How does a binder grip a surface made mostly of β-strands? The site on bacterial CRISPR-associated protein Cas2 mixes greasy and aromatic side chains with backbone groups and positive charges. A nanobody has to cover the nonpolar parts while finding partners for any polar groups it takes away from water.

The Cas2 target sequence: MKQAIWLSYDLGVRGDYEGLYAWLDKHQAKECGDNIAHFIYDYTDSLRDDLKADLAQAVQLDKRSRLYVIYQNSDTQTIKGTFLFGGRKASPWLGFADATEEQTDDGA

The starting nanobody sequence: QLQLVESGGGLVQAGGSMRLSCAASGSFDAILSGWHRQAPGKQRELVAAIILDNLLYDDSVKGRFTISRDNTKNTVYLQMNSLKVEDTAVYYCARHDGDGGEEAYWGQGTQVTVSS

Predicted complex (target, then binder):
Amino acid sequence: MKQAIWLSYDLGVRGDYEGLYAWLDKHQAKECGDNIAHFIYDYTDSLRDDLKADLAQAVQLDKRSRLYVIYQNSDTQTIKGTFLFGGRKASPWLGFADATEEQTDDGA
Amino acid sequence: QLQLVESGGGLVQAGGSMRLSCAASGSFDAILSGWHRQAPGKQRELVAAIILDNLLYDDSVKGRFTISRDNTKNTVYLQMNSLKVEDTAVYYCARHDGDGGEEAYWGQGTQVTVSS
């Protein structure tokens, strides 16, 4: 199945941008602004799960990695989005209840 | 019930400028804040967006349009410069705060007409 996507990426200062850029080039991605790429992705059952597995193999990710995918359902013209890795920027107090431990990207 | 109120559309000559605004009726921390447009007979297309902290622009508007956000007013702006007749469309504001594929909240749309 084919889906046009926008991939927003932030791998942090020491992130594996070389790995990500090689992966994007392989997919003939176009740059669409600051740290956003647009391309057609070919997947089997789950766009999210296939992207997560593919990127985890191609790119060295860590706890600061944030990869967010946006796509349009062509039938309904609705916009959907999800994190592949990382999460939304937290409020200053969010996470203090569980801040006794290191926050890590669980990659799940 | 988040409501988005768009303003700033209208008629402008080619080469001119226009600024669209999109105010949210309630406080909300959007993952995506953006503008889409729909020309007659075409599908609604993403024009510009703020995704997390990254800016997205469609190729057709790069270098001419600027999206920005004022969090103190809960408002997203689209500054449109060097307007072309092909920019004529209904422009829709969209805000998305969910994870896992939920639909965005949409405004009612504002007409932008660029005359030559």

All structures here are computed, so every effect on binding is a prediction rather than a measurement. Numbering runs sequentially along each chain, not by an antibody scheme, and CDR1 to CDR3 are the nanobody's binding loops. Each variant is made from and compared with the reference, the best design so far.

## Histidine and aspartate in CDR3

What does H96T/D99Y do to the starting design? The modelled interaction gets much weaker. In the reference, binder His96 rests on target Gly81, and binder Asp99 hydrogen-bonds to target Thr82 and the Phe83 backbone. Tyrosine may be too large to keep that arrangement, but the variant cannot be placed reliably, so its contacts are unknown.

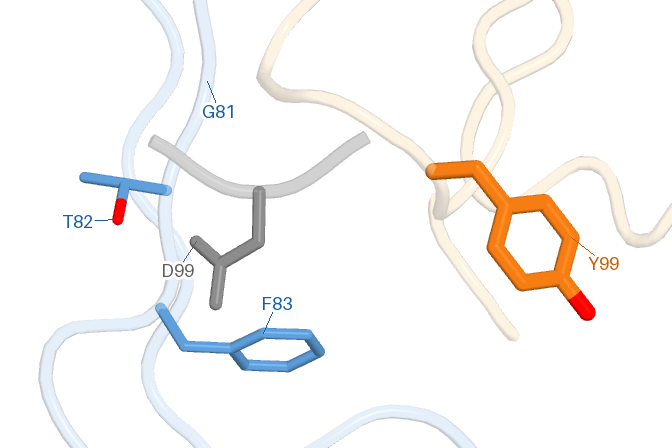
D99Y overlaid on the reference pose near target Gly81, Thr82 and Phe83, with the old side chain gray, the new one orange and the target blue. These views use one predicted model apiece and draw its polar contacts as dashes; only those that persist from model to model count as bonds in the text.

## The glycines of CDR3

Can the same loop take G98R/G101P? This pair is predicted to diminish binding sharply. Binder Gly98 lies near target Arg88, while binder Gly101 makes a backbone hydrogen bond with target Gly81. No dependable pose emerges, but arginine could bring like charges together, and proline restricts the backbone and lacks an amide hydrogen.

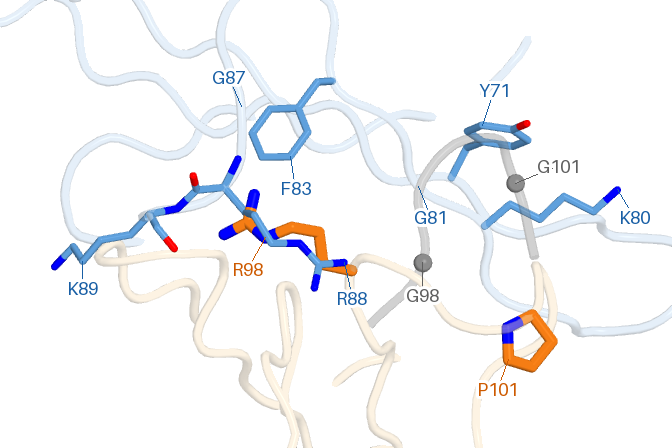
G98R/G101P overlaid on the reference pose beside target Gly81, Phe83 and Arg88.

## The leucines of CDR2

How about L52E/L56I? Predicted binding falls steeply. Binder Leu52 lies against target Tyr68 and Phe83, and binder Leu56 against target Trp6 and Ile36. The new contacts are uncertain, though burying a carboxylate among aromatic rings is a plausible cost.

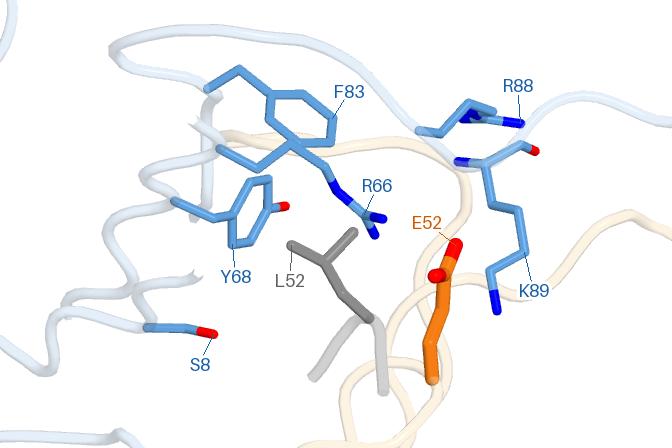
L52E overlaid on the reference pose among target Arg66, Tyr68 and Phe83.

## Isoleucine and glutamine in CDR3

What should we expect from H96I/G98Q? The modelled interaction gets stronger, and this variant becomes the reference. Binder Ile96 contacts target Lys80, where histidine met Gly81, and binder Gln98 hydrogen-bonds to target Arg88, which glycine only grazed. A neutral amide suits arginine's donors, and isoleucine may suit lysine's hydrocarbon stem, but neither change is tested alone.

Nearby, binder Glu102 gains hydrogen bonds to target Gly81 and Thr82. Binder Asp97 and Asp99 lose theirs to target Arg88 and Thr82, respectively, and binder Leu52 leaves target Tyr68.

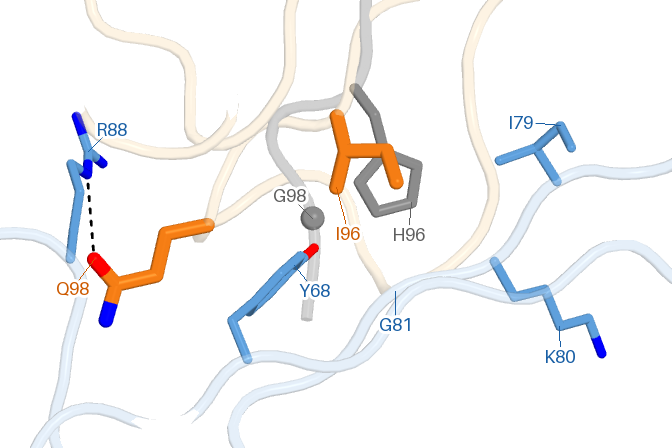
H96I/G98Q with target Lys80, Gly81 and Arg88.

## A ring and a thioether

Where does L56Y/Q98M lead? It is expected to diminish binding greatly, and the complex cannot be modelled with confidence. Methionine cannot reproduce the hydrogen bond from binder Gln98 to target Arg88, and tyrosine may crowd the space that binder Leu56 fills beside target Trp6 and Ile36.

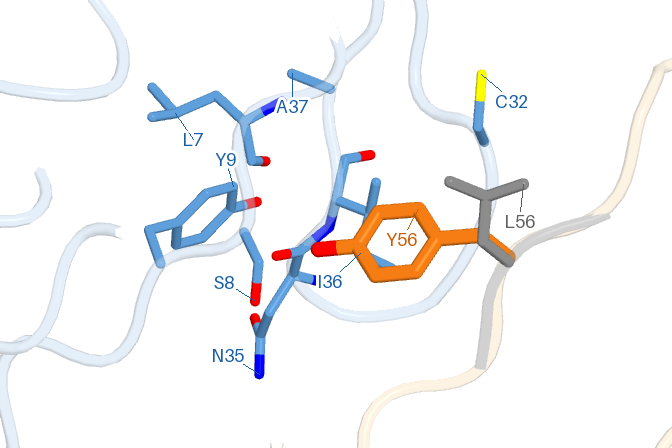
L56Y overlaid on the reference pose near target Cys32, Asn35 and Ile36.

## An isomer and a serine

Does I31L/E102S matter? Yes, the modelled interaction weakens. Binder Leu31 touches target Tyr68, Phe83 and Arg88 just as isoleucine did, but binder Ser102 loses glutamate's hydrogen bonds to target Gly81 and Thr82. Binder Ala104 also stops packing against target Ile79, so a looser CDR3 seems the likelier cause.

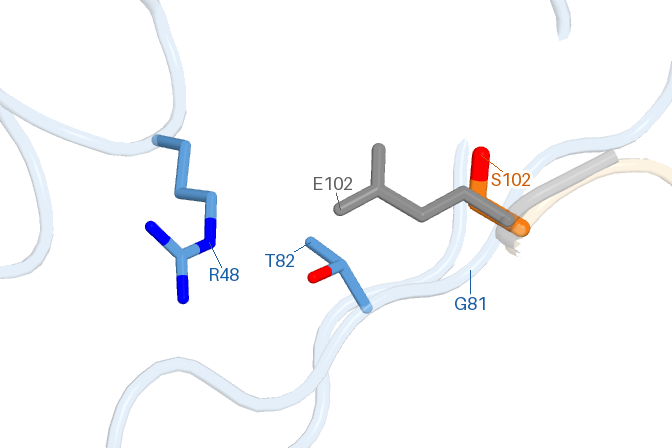
E102S with target Arg48, Gly81 and Thr82.

## One shorter, one longer

What if the isoleucines are resized with I31V/I96M? Predicted binding declines. Binder Val31 keeps target Tyr68 but no longer reaches Phe83 or Arg88. Binder Met96 spreads beyond target Lys80 to Ile79 and Gly81, yet binder Glu102 loses its hydrogen bond to target Thr82. Wider contact in one place apparently fails to repay losses elsewhere.

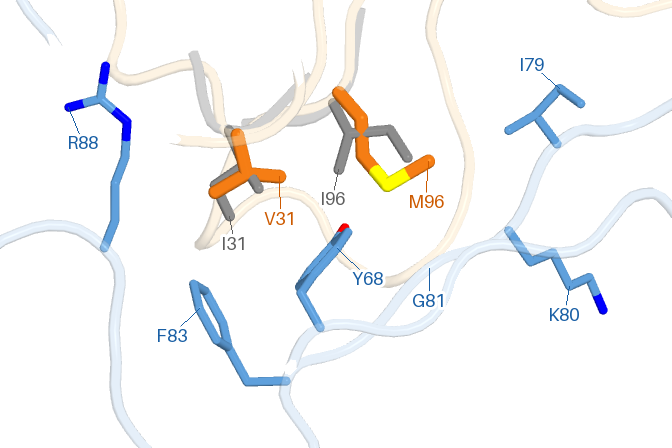
I31V/I96M with target Tyr68, Lys80, Phe83 and Arg88.

## Trimming side chains

Is a carbon less at each site, I96V/E102D, enough to register? It is, and the modelled interaction gets weaker. Binder Asp102 retains the hydrogen bonds to target Gly81 and Thr82, but binder Val96 gives up the packing against target Lys80. Farther away, binder Tyr57 loses its backbone bond to target Cys32, suggesting a shift that extends to CDR2.

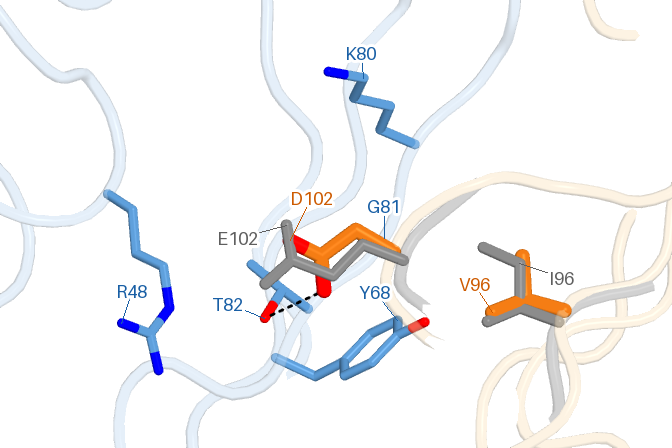
I96V/E102D with target Lys80, Gly81 and Thr82.

## The neighbouring glutamates

What follows when E102Q/E103F removes negative charge? A large loss of binding is predicted, with no trustworthy pose. Binder Glu102 had engaged target Gly81 and Thr82, and binder Glu103 target Thr78. Since that target strand also carries Lys80, lost electrostatic attraction may contribute.

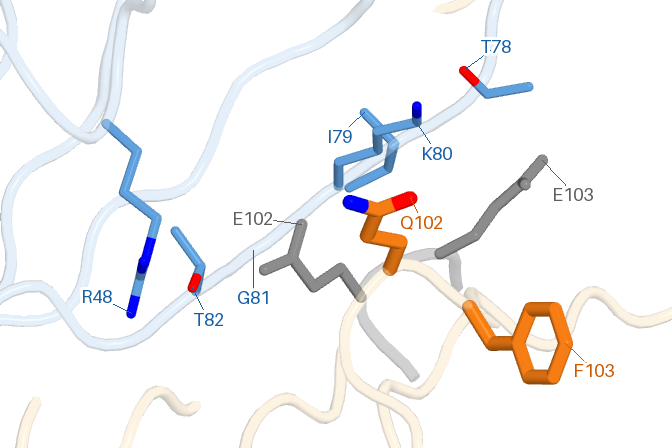
E102Q/E103F overlaid on the reference pose along target Thr78 to Thr82.

## Added size in CDR1 and CDR3

How does D29E/A104F fare? The modelled interaction becomes far weaker. Binder Glu29 loses aspartate's salt bridge to target Arg88, despite having the same charge. Binder Phe104 touches target Ile79 and Lys80 but lacks alanine's backbone bond to Ile79, and binder Glu103 and Trp106 lose their packing on that strand. The ring may wedge the chains apart.

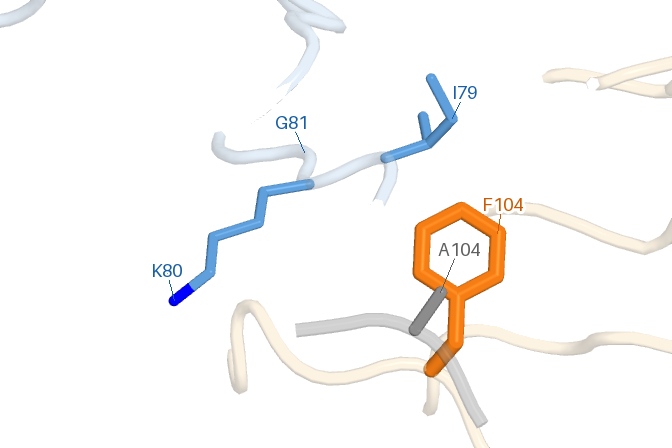
A104F with target Ile79, Lys80 and Gly81.

## Aromatics along the strand

And E102Y/A104W? These changes are predicted to diminish binding severely. In the reference, binder Glu102 and Ala104 pair backbone to backbone with target Gly81 and Ile79. Large rings might obstruct so close an approach, although the variant's placement is too uncertain to tell.

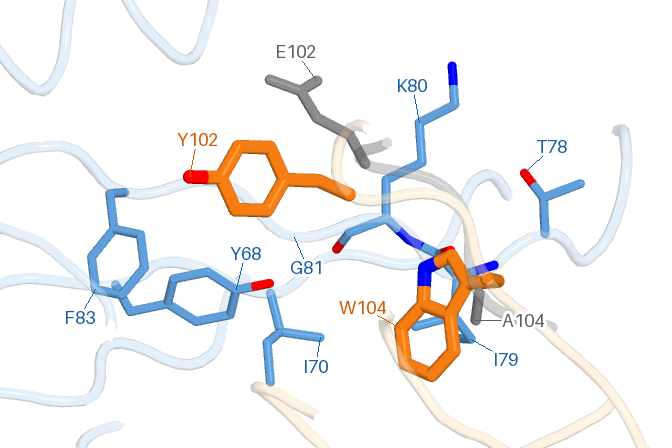
E102Y/A104W overlaid on the reference pose near target Ile79, Gly81 and Phe83.

## Reshaping nonpolar contacts

What comes of L32F/L52I? It is predicted to boost binding, and both changes enter the reference. Binder Phe32 keeps leucine's contact with target Ile70 and extends to Ile79. Binder Ile52 keeps target Phe83 and trades Arg88 for Arg66 and Tyr68. Fuller coverage of nonpolar surface probably outweighs a lost hydrogen bond between binder Arg44 and target Gln72.

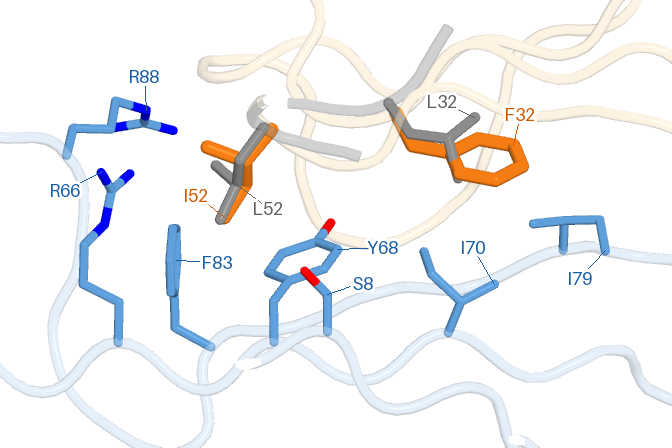
L32F/L52I with target Arg66, Tyr68, Ile70, Ile79 and Phe83.

## Revisiting starting residues

Suppose F32L/Q98G restores the original side chains: what then? The modelled interaction gets weaker. Binder Leu32 touches target Ile70 but misses Ile79, and binder Gly98 scarcely meets target Arg88, against which glutamine was packed. This supports keeping phenylalanine and glutamine together, without revealing their separate shares.

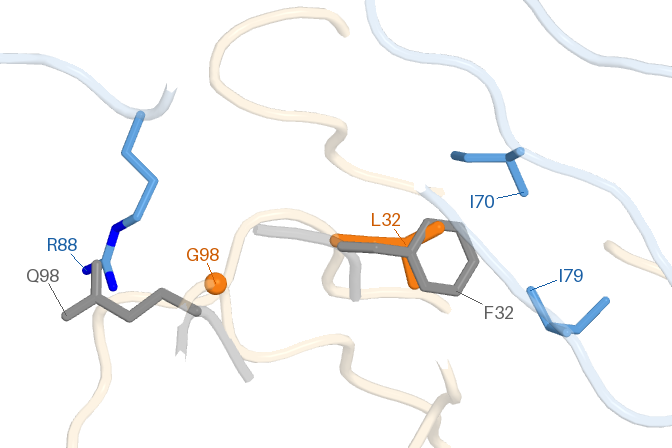
F32L/Q98G with target Ile70, Ile79 and Arg88.

## More reach in CDR1

Does CDR1 have a use for I31M/F32W? Computed binding drops a long way. Binder Trp32 still covers target Ile70 and Ile79, and binder Met31 adds target Arg88 to Tyr68 and Phe83, so local contacts do not explain it. The cost may lie in CDR2, which loses packing on target Tyr68 and hydrogen bonds to target Ser8 and Cys32.

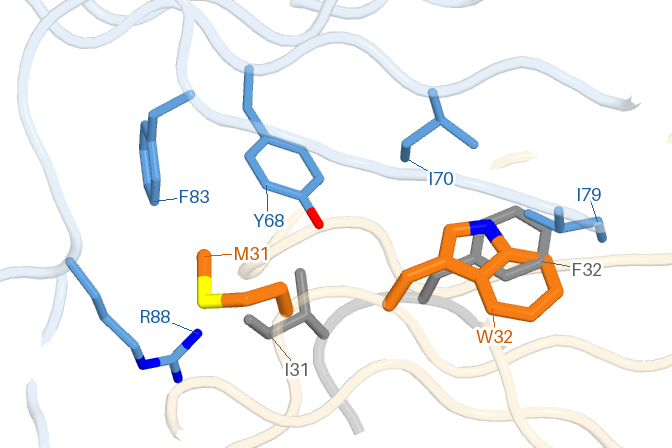
I31M/F32W with target Tyr68, Ile70, Ile79, Phe83 and Arg88.

## Long polar side chains

What would N54R/I96Q do? It makes the modelled interaction much weaker and leaves the pose unresolved. Binder Asn54 hydrogen-bonds to target Ser8 and lies against Ile36, a fit that arginine may overshoot. Glutamine also puts a polar group where binder Ile96 packed against target Lys80.

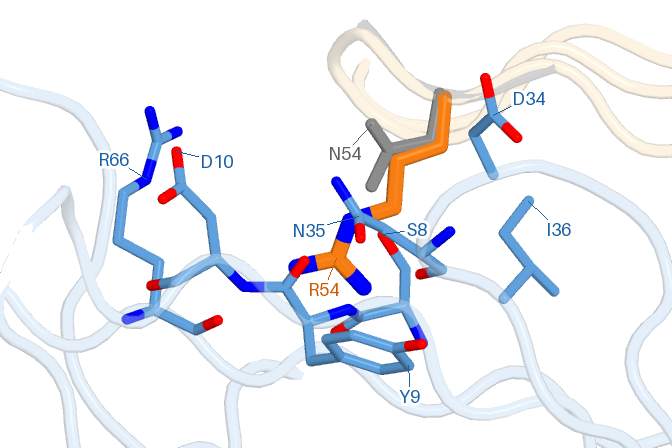
N54R overlaid on the reference pose near target Ser8, Asn35, Ile36 and Arg66.

## Similar chemistry, different shapes

Are the nonpolar swaps L56F/I96L interchangeable with what they replace? No, they are expected to diminish binding substantially. Binder Phe56 keeps target Trp6 and Cys32 but loses Ile36, and adjacent binder Tyr57 loses its backbone bond to target Cys32. Binder Leu96 only brushes target Lys80. Shape appears to matter as well as hydrophobicity.

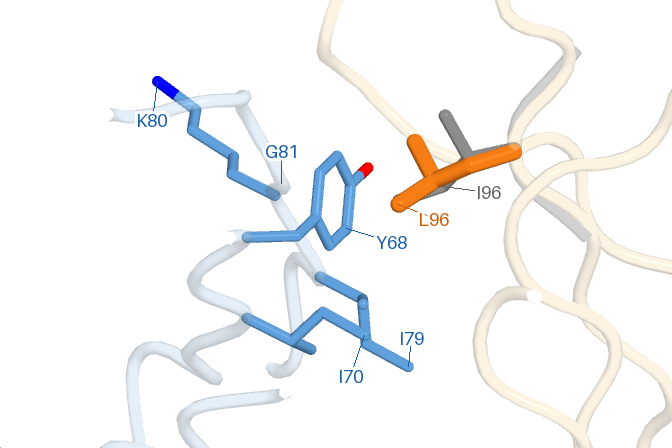
I96L with target Tyr68, Ile79, Lys80 and Gly81.

## Branched side chains in CDR2

Which way does I52L/Y57I go? The modelled interaction strengthens, making this the new reference. Binder Leu52 adds target Ser8 to Arg66, Tyr68 and Phe83, while binder Ile57 preserves the backbone bond to target Cys32. New hydrogen bonds join binder Ile51 to target Ser8 and binder Asn54 to the target Tyr9 backbone. CDR2 seems to settle more closely, through either change or both.

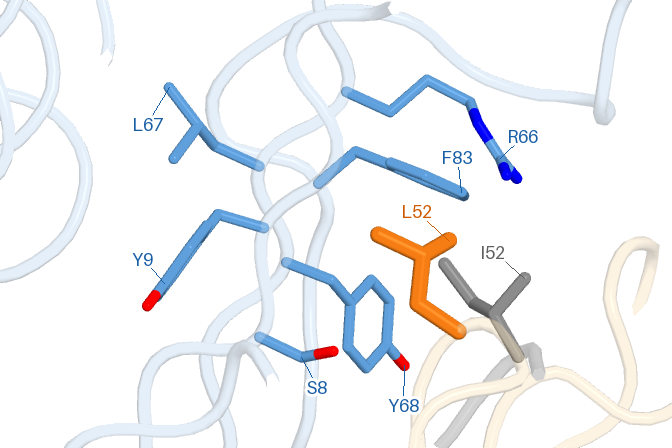
I52L with target Ser8, Arg66, Tyr68 and Phe83.

## Tyrosine and methionine

Is there room for L52Y/A104M? Apparently not, as predicted binding is greatly diminished. Binder Leu52 already sits against target Tyr68 and Phe83, and binder Ala104 lies close to target Ile79. Crowding is a reasonable guess, with no reliable pose to confirm it.

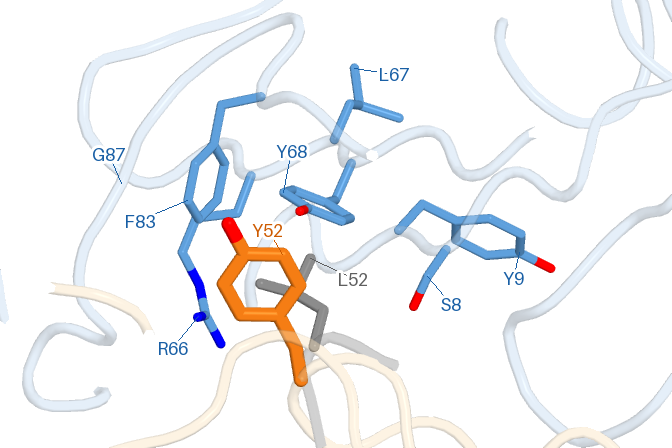
L52Y overlaid on the reference pose among target Ser8, Arg66, Tyr68 and Phe83.

## What Cas2 asks of a binder

The best design overall is the I52L/Y57I variant, which is predicted to bind far more strongly than the start. With position 52 back to leucine, its net changes are L32F/Y57I/H96I/G98Q.

Its sequence: QLQLVESGGGLVQAGGSMRLSCAASGSFDAIFSGWHRQAPGKQRELVAAIILDNLLIDDSVKGRFTISRDNTKNTVYLQMNSLKVEDTAVYYCARIDQDGGEEAYWGQGTQVTVSS

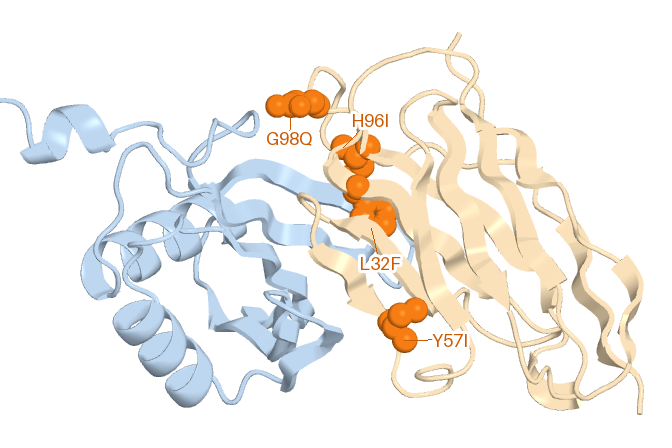
The whole final complex, with Cas2 pale blue, the nanobody pale orange and the side chains that differ from the start as orange spheres.

So what do the predictions favor? Because changes always come in pairs, each preference is an inference. The nonpolar surface seems to want closely fitted side chains: binder Ile31 and Leu52 on target Tyr68 and Phe83, binder Phe32 across target Ile70 and Ile79, and binder Ile51 and Leu56 around target Ile36. Isoleucine also serves at binder position 52, and it is the favored residue at 96, against target Lys80.

Around that packing, the predictions favor backbone pairing of binder Ile57, Glu102 and Ala104 with target Cys32, Gly81 and Ile79, respectively. They favor neutral amides at binder positions 54 and 98, facing target Ser8 and Arg88, and glutamate at 102 for target Thr82. Binder Asp53 and Asp59 form salt bridges with target Lys89 and Lys30, though neither is varied.

The models argue against charge at binder position 52, tryptophan at 32, proline at 101, and aromatic rings at 52, 56, 99 or 102 to 104. Added size is favored where it reaches more of Cas2 while leaving the backbone pairing intact.